Designing a small helical binder for a RelE/ParE family toxin

The binder covers a patch where two helices lie beside a strand on the target, a type II toxin-antitoxin system RelE/ParE family toxin from Micromonosporaceae. All structures and binding effects described here are computed, with none measured.

Target sequence: MTKEWQFYEAPGGGSPVQKAIGKYQLTTAELARLYVVMNRVAEGRTRPGDVKALRDGVLEVRVRIGSRNFRLAYAELDGGLVLLGLHFFHKQRQVEDRHIDTAADRLKDWLSRHGA

The starting minibinder, 66 residues long: MEEIEEALKDIKRRGRRNYIYYLMFKKGKSKEEVREALKKVTMLDALFGAMSPSGEGAEELAKEFD

Predicted structure:
Amino acid sequence: MTKEWQFYEAPGGGSPVQKAIGKYQLTTAELARLYVVMNRVAEGRTRPGDVKALRDGVLEVRVRIGSRNFRLAYAELDGGLVLLGLHFFHKQRQVEDRHIDTAADRLKDWLSRHGA
Amino acid sequence: MEEIEEALKDIKRRGRRNYIYYLMFKKGKSKEEVREALKKVTMLDALFGAMSPSGEGAEELAKEFD
């Protein structure tokens, strides 16, 4: 069964994940690469290294594009049928906790406004 | 290479359909506003559309913008 991607929206209606992806100015081919990996996750056809569970209900999709390692933090909702994209960032070797915290805060915010 | 090309075709097809639906039913845009937005759609907009859920009647709605 194919899972469905949804994306966190800020209280003012902004799309932080889309804005973050846009900030990195990925080429058409690089965006297509991101799409391929995200689709693989949604189809339940993950490969080793595609996904990692973090903390506070946050997981990450891992995608390498050229020399850069990107992460899409997400959560599983509705019994795992919904993949909620929370935060997109370029992985750095250190201080990754701030990115996980950002994703976790967004998840809390989302749940408080959508049925909590 | 072929995987990327197939992904691009899929993004364009699904993204356009879902983006139109999103603009009209989630953002309340008029058909004229959607037509203007489609002239400026980026690959990122199409990707976001392709990954986002669609709604009932999205295929029929998209035909109005051909």
């Amino acid at each position: 069964m194919t899972k469905e991607w949804q994306f966190y929206e800020a209280p003012g209606g902004g799309s932080p994940v889309q804005k973050a992806i846009g900030k990195y100015q990925l080429t058409t081919a690089e965006l297509a690469r991101l799409y391929v990996v995200m689709n693989r996750v949604a189809e339940g056809r993950t490969r080793p290294g595609d996904v990692k569970a973090l903390r506070d209900g946050v997981l990450e999709v891992r995608v390498r594009i050229g020399s850069r390692n990107f992460r899409l933090a997400y959560a599983e909702l509705d019994g795992g049928l919904v993949l909620l994209g929370l935060h997109f960032f370029h992985k750095q070797r250190q201080v990754e906790d701030r990115h996980i915290d950002t994703a976790a805060d967004r998840l809390k915010d989302w749940l408080s406004r959508h049925g909590a | 290479m072929e995987e990327i090309e197939e992904a691009l075709k899929d993004i364009k097809r699904r993204g356009r359909r879902n983006y139109i639906y999103y603009l009209m039913f989630k953002k309340g845009k008029s058909k004229e506003e959607v037509r203007e937005a489609l002239k400026k759609v980026t690959m990122l907009d199409a990707l976001f559309g392709a990954m986002s859920p669609s709604g009932e009647g999205a295929e029929e709605l998209a035909k109005e913008f051909d």

Substitutions are always in the binder, and each mutant is built on and compared with the baseline, the best design up to that point.

What does L8I/D10I/A50L do? Binder Leu8 rests on target Thr28 and Ala32, while Asp10 and Ala50 touch target Tyr35, the aspartate with a hydrogen bond. The mutant comes out far behind in the prediction, with no reliable placement on the target. Isoleucine cannot keep that bond and leucine may crowd the tyrosine, but the effects cannot be separated.

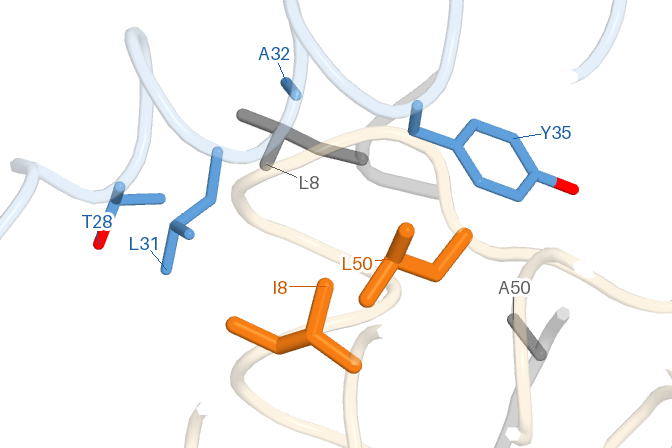
L8I and A50L overlaid on the baseline pose near target Thr28, Ala32 and Tyr35, with old side chains gray, new ones orange and target residues blue. In every panel, a dashed line is a polar contact in that particular model; the discussion ignores those that don't recur across predictions.

How does I11V/L44F/P53L fare? Ile11 contacts target Ala32 and Tyr35, Leu44 meets target Gln18, Ile21 and Leu31, and Pro53 lies against target Glu4. Predicted affinity is lower, and the binding arrangement is uncertain. Valine may leave a gap, or phenylalanine may be too bulky.

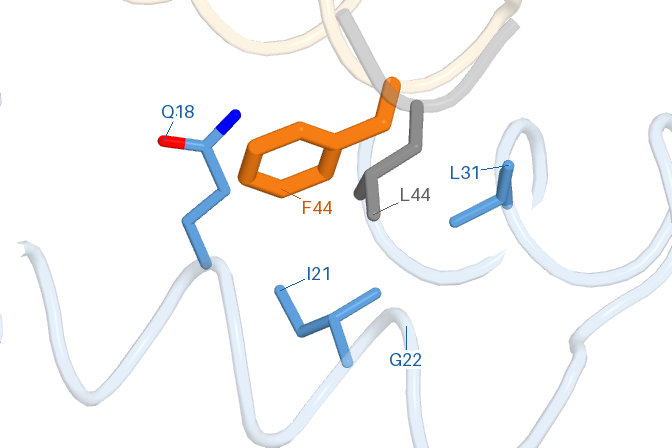
L44F beside target Gln18, Ile21 and Leu31.

What happens with F48V alone? The ring of Phe48 sits against target Phe7 and Gln18. Predicted binding is essentially unchanged. Valine keeps only the Gln18 contact, which suggests that the aromatic pairing contributes little here.

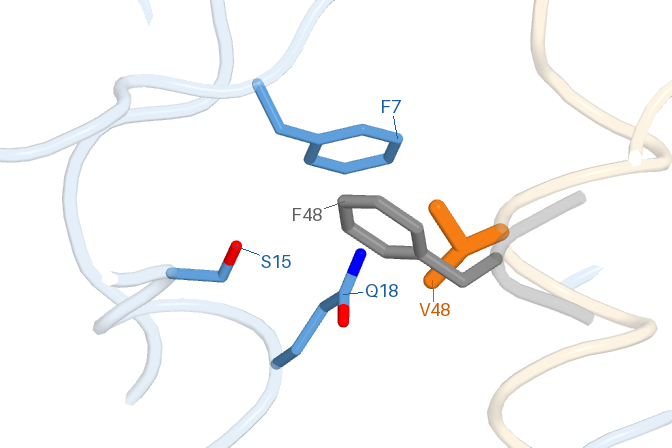
F48V beside target Phe7 and Gln18.

What about L44E/L47F? Leu44 lies on target Gln18, Ile21 and Leu31, and Leu47 on target Leu31 and Tyr35. This mutant comes out ahead in the prediction and becomes the baseline. Phe47 keeps both partners and adds target Ile21 and Leu34, while Glu44 only grazes the surface and binder Met43 leaves Leu31. The larger ring plausibly fills this hydrophobic patch better, though neither substitution is tested alone.

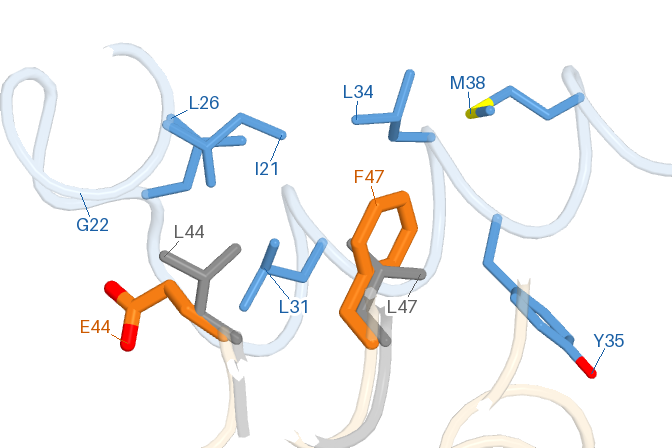
L44E and L47F among target Ile21, Leu31, Leu34 and Tyr35.

Where does K9E/E44L/F48V lead? Lys9 has no lasting target contact, Glu44 skims the area around target Ile21, and Phe48 now touches target Phe7, Val17, Gln18 and Ile21. Predicted binding is improved, and all three are carried forward. The restored Leu44 settles on Gln18 and Ile21, Val48 touches Phe7 and Gln18, and binder Pro53 gains target Gln6. Glu9 makes no steady contact. Leucine probably suits nonpolar Ile21 better than a charge does, but the credit belongs to the set.

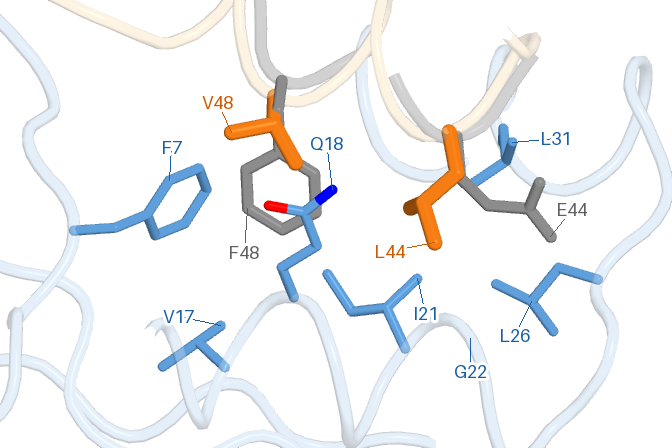
E44L and F48V near target Phe7, Gln18 and Ile21.

What is the effect of L44M/M51D/S54Q? Leu44 covers target Gln18 and Ile21, Met51 nestles among target Trp5, Phe7, Tyr35 and Met38, and Ser54 has no regular partner. The mutant is expected to be a much weaker binder, and no dependable complex emerges. The likeliest cause is a charged aspartate in a pocket of aromatic rings, where little can replace the water it loses.

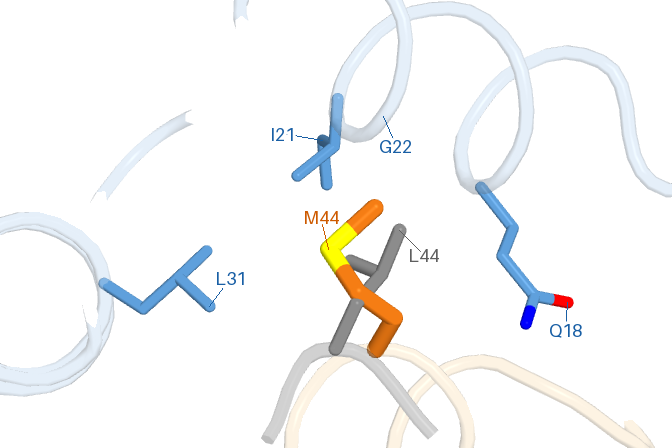
L44M near target Gln18, Ile21 and Leu31.

How does R14I/F47K compare? Arg14 hydrogen bonds to target Tyr35, and Phe47 lies on target Leu31, Leu34 and Tyr35. The pair is predicted to be very harmful, leaving the binder's position unresolved. Losing the bond and putting a charge on a hydrophobic patch could both contribute.

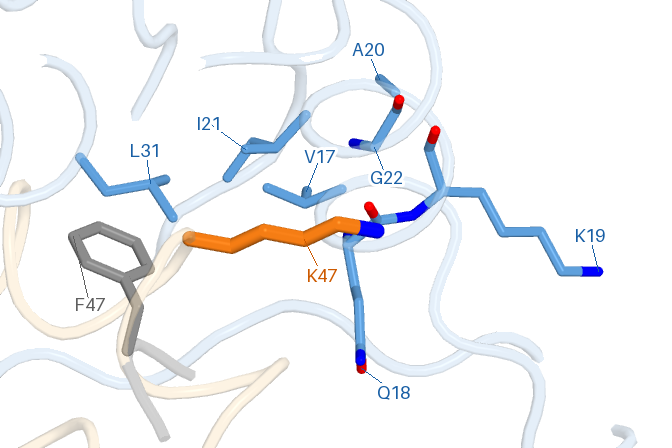
F47K overlaid on the baseline pose, with target Gln18, Ile21 and Leu31.

What comes of I11L/R14M/M51T? Ile11 touches target Ala32 and Tyr35, Arg14 bonds to that tyrosine, and Met51 fills the aromatic pocket. Predicted affinity is lower. Leu11 keeps its partners, but Met14 loses the bond, Thr51 falls short of target Trp5, and binder Leu44 and Asp45 leave target Gln18. These losses seem to outweigh gains such as a salt bridge from binder Glu3 to target Arg40.

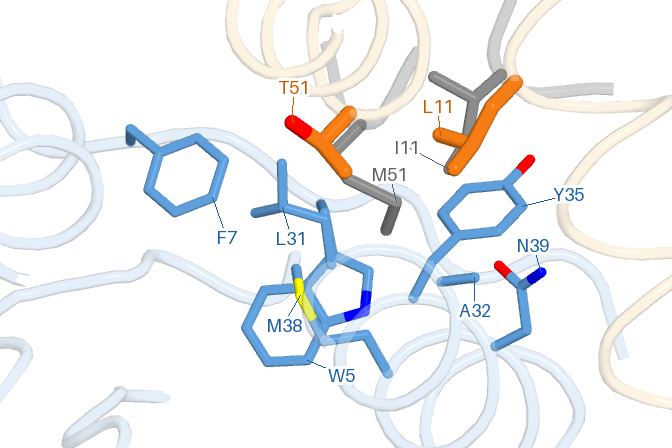
I11L and M51T with target Trp5, Phe7, Ala32 and Tyr35.

What does G49A do? Gly49, in the binder's third helix, has no steady contact with the target. The substitution is predicted to be helpful and joins the baseline. Ala49 has no partner either, so contacts do not explain the gain. Alanine favors helices more than glycine does and may steady the segment bearing Phe47 and Met51.

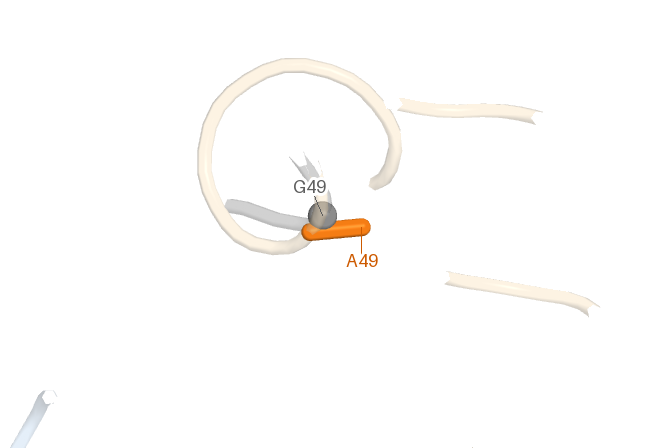
G49A, with no target residue close enough to be drawn.

And D45E? Asp45 forms a hydrogen bond with target Gln18. The change is predicted to be harmless but no help, so the baseline stays. The longer glutamate merely brushes Gln18, suggesting that this bond is dispensable.

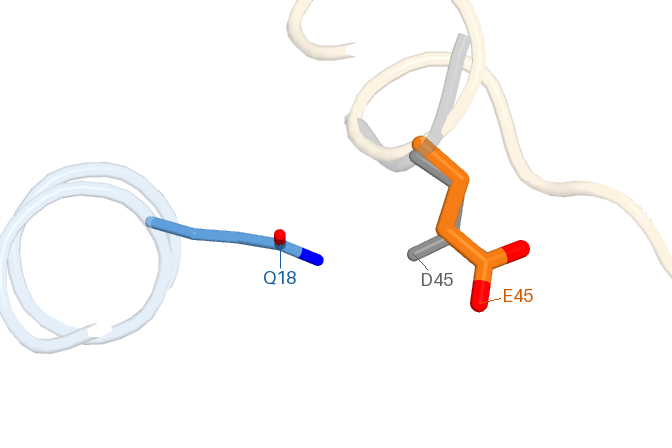
D45E next to target Gln18.

How does M43L/L44Q turn out? Met43 leans on target Thr28 and Leu31, and Leu44 on target Gln18 and Ile21. The mutant comes out behind in the prediction. Leu43 keeps the same partners, and Gln44 still touches Ile21 while bonding to the backbone of Gln18. However, binder Ile11 loses target Ala32 and Asp45 loses its bond. The new polar contact may not repay the loss of leucine's nonpolar surface.

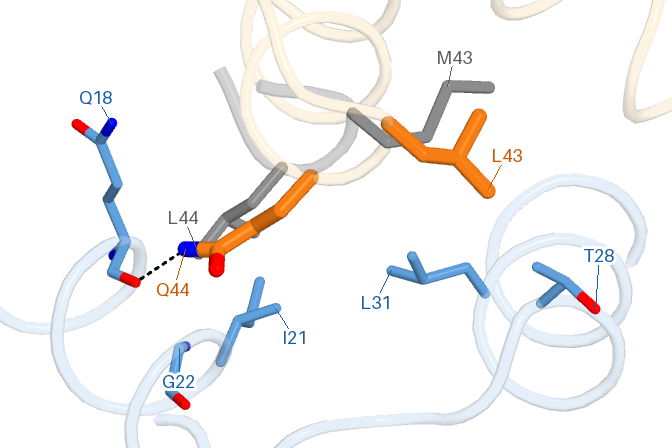
M43L and L44Q with target Gln18, Ile21, Thr28 and Leu31.

What follows from I4V/L44V/P53E? Ile4 spans target Ala29, Ala32 and Arg33, Leu44 meets target Gln18 and Ile21, and Pro53 touches target Glu4 and Gln6. Predicted binding is reduced. Val4 retains only Ala29, Val44 only Ile21, and Glu53 only the like-charged Glu4. Thinner packing is a likely cause, despite new polar links from binder Tyr22 and Lys27 to target Glu9.

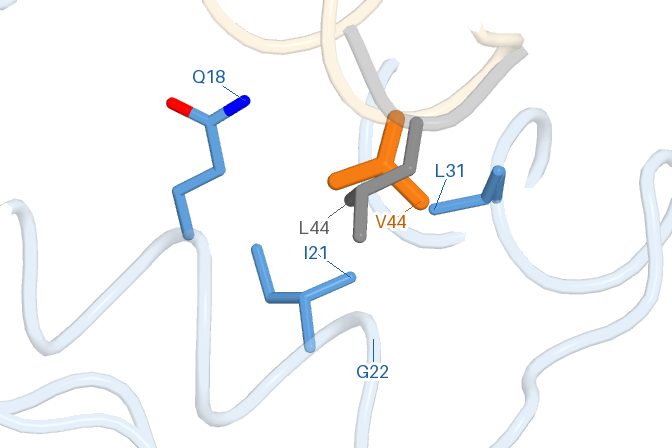
L44V facing target Gln18 and Ile21.

What about E3D/L8W/M51I? Glu3 touches target Val36, Leu8 rests on target Thr28 and Ala32, and Met51 occupies the aromatic pocket. Predicted affinity is about the same, and the baseline stands. Asp3 loses contact and Trp8 keeps only Thr28, but Ile51 retains all of methionine's partners. New salt bridges from binder Glu2 to target Arg40 and Arg47 may offset the losses.

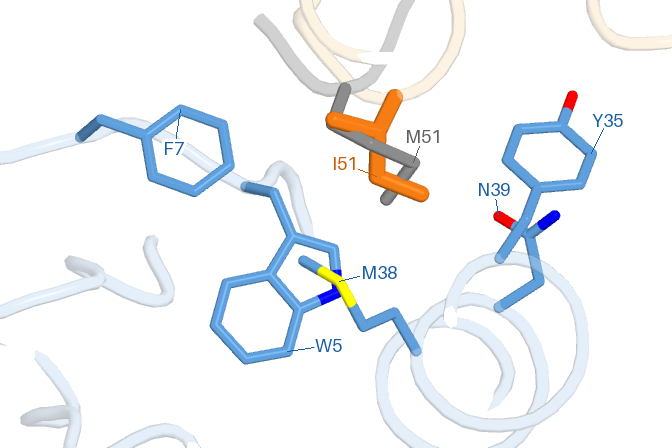
M51I among target Trp5, Phe7, Tyr35 and Met38.

How does D45E/F47Y/S54A perform? Asp45 bonds to target Gln18, Phe47 covers target Leu31, Leu34 and Tyr35, and Ser54 grazes target Glu4. Predicted binding is sharply reduced. Tyr47 keeps the same neighbors, Glu45 skims Gln18, and Ala54 loses touch. Since D45E alone is neutral, suspicion falls mainly on burying tyrosine's hydroxyl in a nonpolar site, although S54A is not excluded.

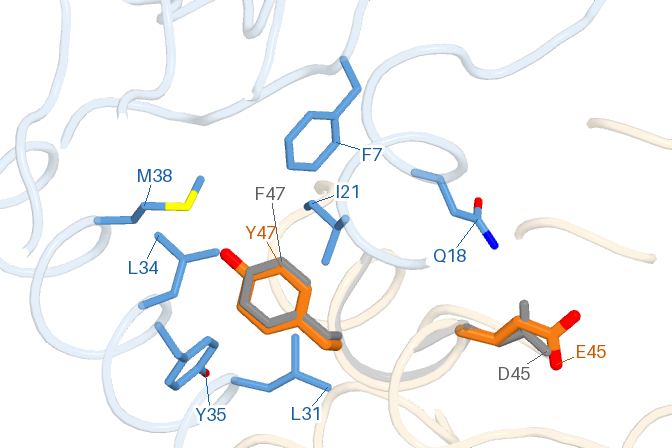
D45E and F47Y with target Gln18, Leu31, Leu34 and Tyr35.

What does L8F/K27P bring? Leu8 sits on target Thr28 and Ala32, while Lys27, in the binder's first helix, has no steady target partner. The mutant comes out far behind in the prediction. Phe8 keeps both contacts and adds target Ala29, and Pro27 makes none. Because a mutant with the larger Trp8 holds level, proline disrupting the helix is the likelier explanation.

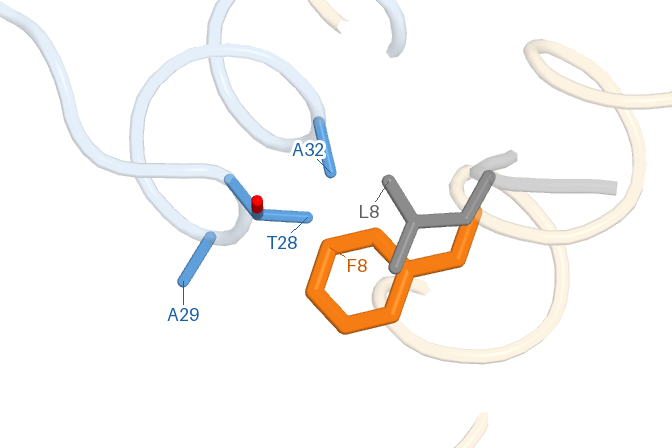
L8F against target Thr28, Ala29 and Ala32.

Where does L44Q/V48Q/M51F land? Leu44 touches target Gln18 and Ile21, Val48 touches target Phe7 and Gln18, and Met51 lies in the aromatic pocket. It is expected to be a weaker binder. Phe51 keeps the pocket contacts, but Gln44 sits only loosely on the target and Gln48 loses Phe7. The polar replacements may be responsible, consistent with the earlier Gln44 mutant.

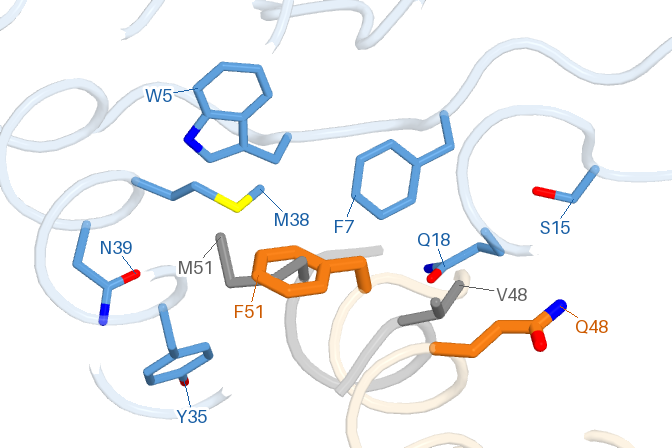
V48Q and M51F near target Trp5, Phe7, Gln18 and Tyr35.

What is the result of E2S/V41M/D45E? Glu2 and Val41 lie in loops without steady target contacts, and Asp45 bonds to target Gln18. Predicted affinity is higher, making this the baseline. Ser2 and Met41 remain without partners, and Glu45 only brushes Gln18. Contacts offer no explanation, though the neutral result for D45E alone points toward the loop changes or the combination.

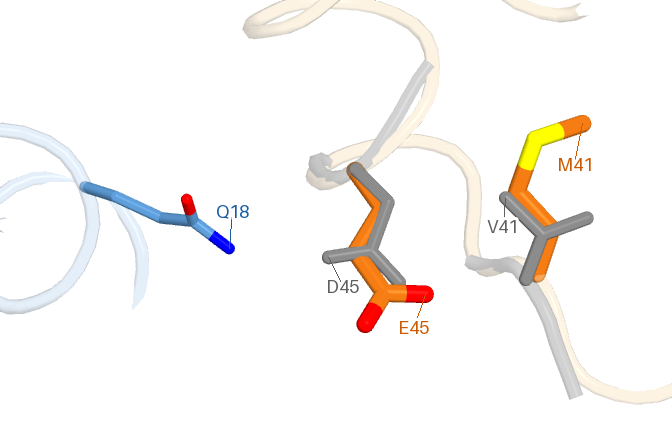
V41M and D45E, with target Gln18.

What does M51Y do? Met51 contacts target Trp5, Phe7, Tyr35 and Met38. Predicted binding is about unchanged, so methionine stays. Tyr51 keeps those partners and hydrogen bonds to target Asn39, while binder Pro53 loses target Gln6. The pocket apparently accepts a ring without rewarding it.

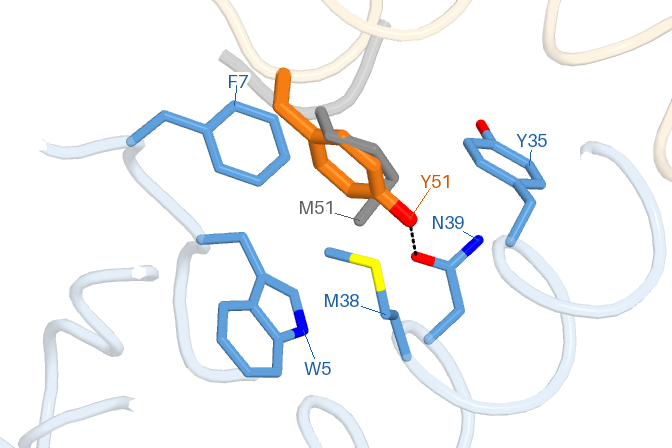
M51Y with target Trp5, Phe7, Tyr35, Met38 and Asn39.

The best design overall carries E2S/K9E/V41M/D45E/L47F/F48V/G49A. It comes out far ahead of the start in the prediction, with a confidently modelled interface.

Its sequence: MSEIEEALEDIKRRGRRNYIYYLMFKKGKSKEEVREALKKMTMLEAFVAAMSPSGEGAEELAKEFD

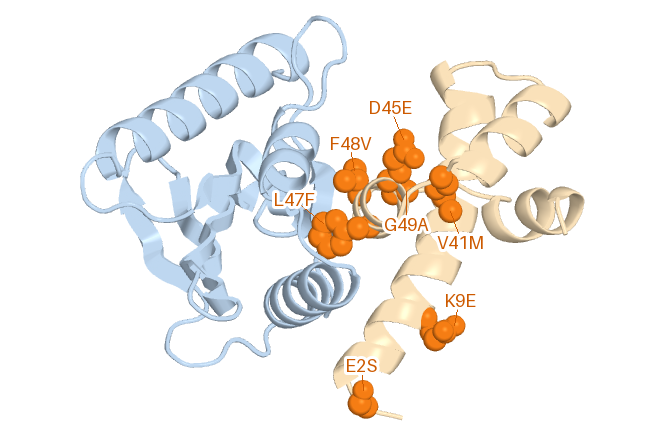
The final complex, with the target pale blue, the binder pale orange and side chains that differ from the start as orange spheres.

What does this target want from a binder? The predictions favor hydrophobic packing around target Tyr35, with binder Asp10 and Arg14 hydrogen bonding to it. On the binder's third helix, they favor Phe47 against target Leu31, Leu34 and Tyr35, Leu44 against target Ile21, and a sizable uncharged residue at 51 in the Trp5 and Phe7 pocket, where methionine, isoleucine and tyrosine all appear acceptable. Valine suffices at 48, either acid serves at 45, and alanine is preferred to glycine at 49. Binder Ile4, Leu8, Ile11 and Met43 complete the nonpolar cover from target Thr28 to Tyr35.

The predictions argue against a charge at binder position 47 or 51, a hydroxyl on the ring at 47, glutamine at 44, shorter side chains at 4, 11 and 44, loss of the bonds to target Tyr35, and proline within a helix. These warnings are inferences from mutants carrying several substitutions at once.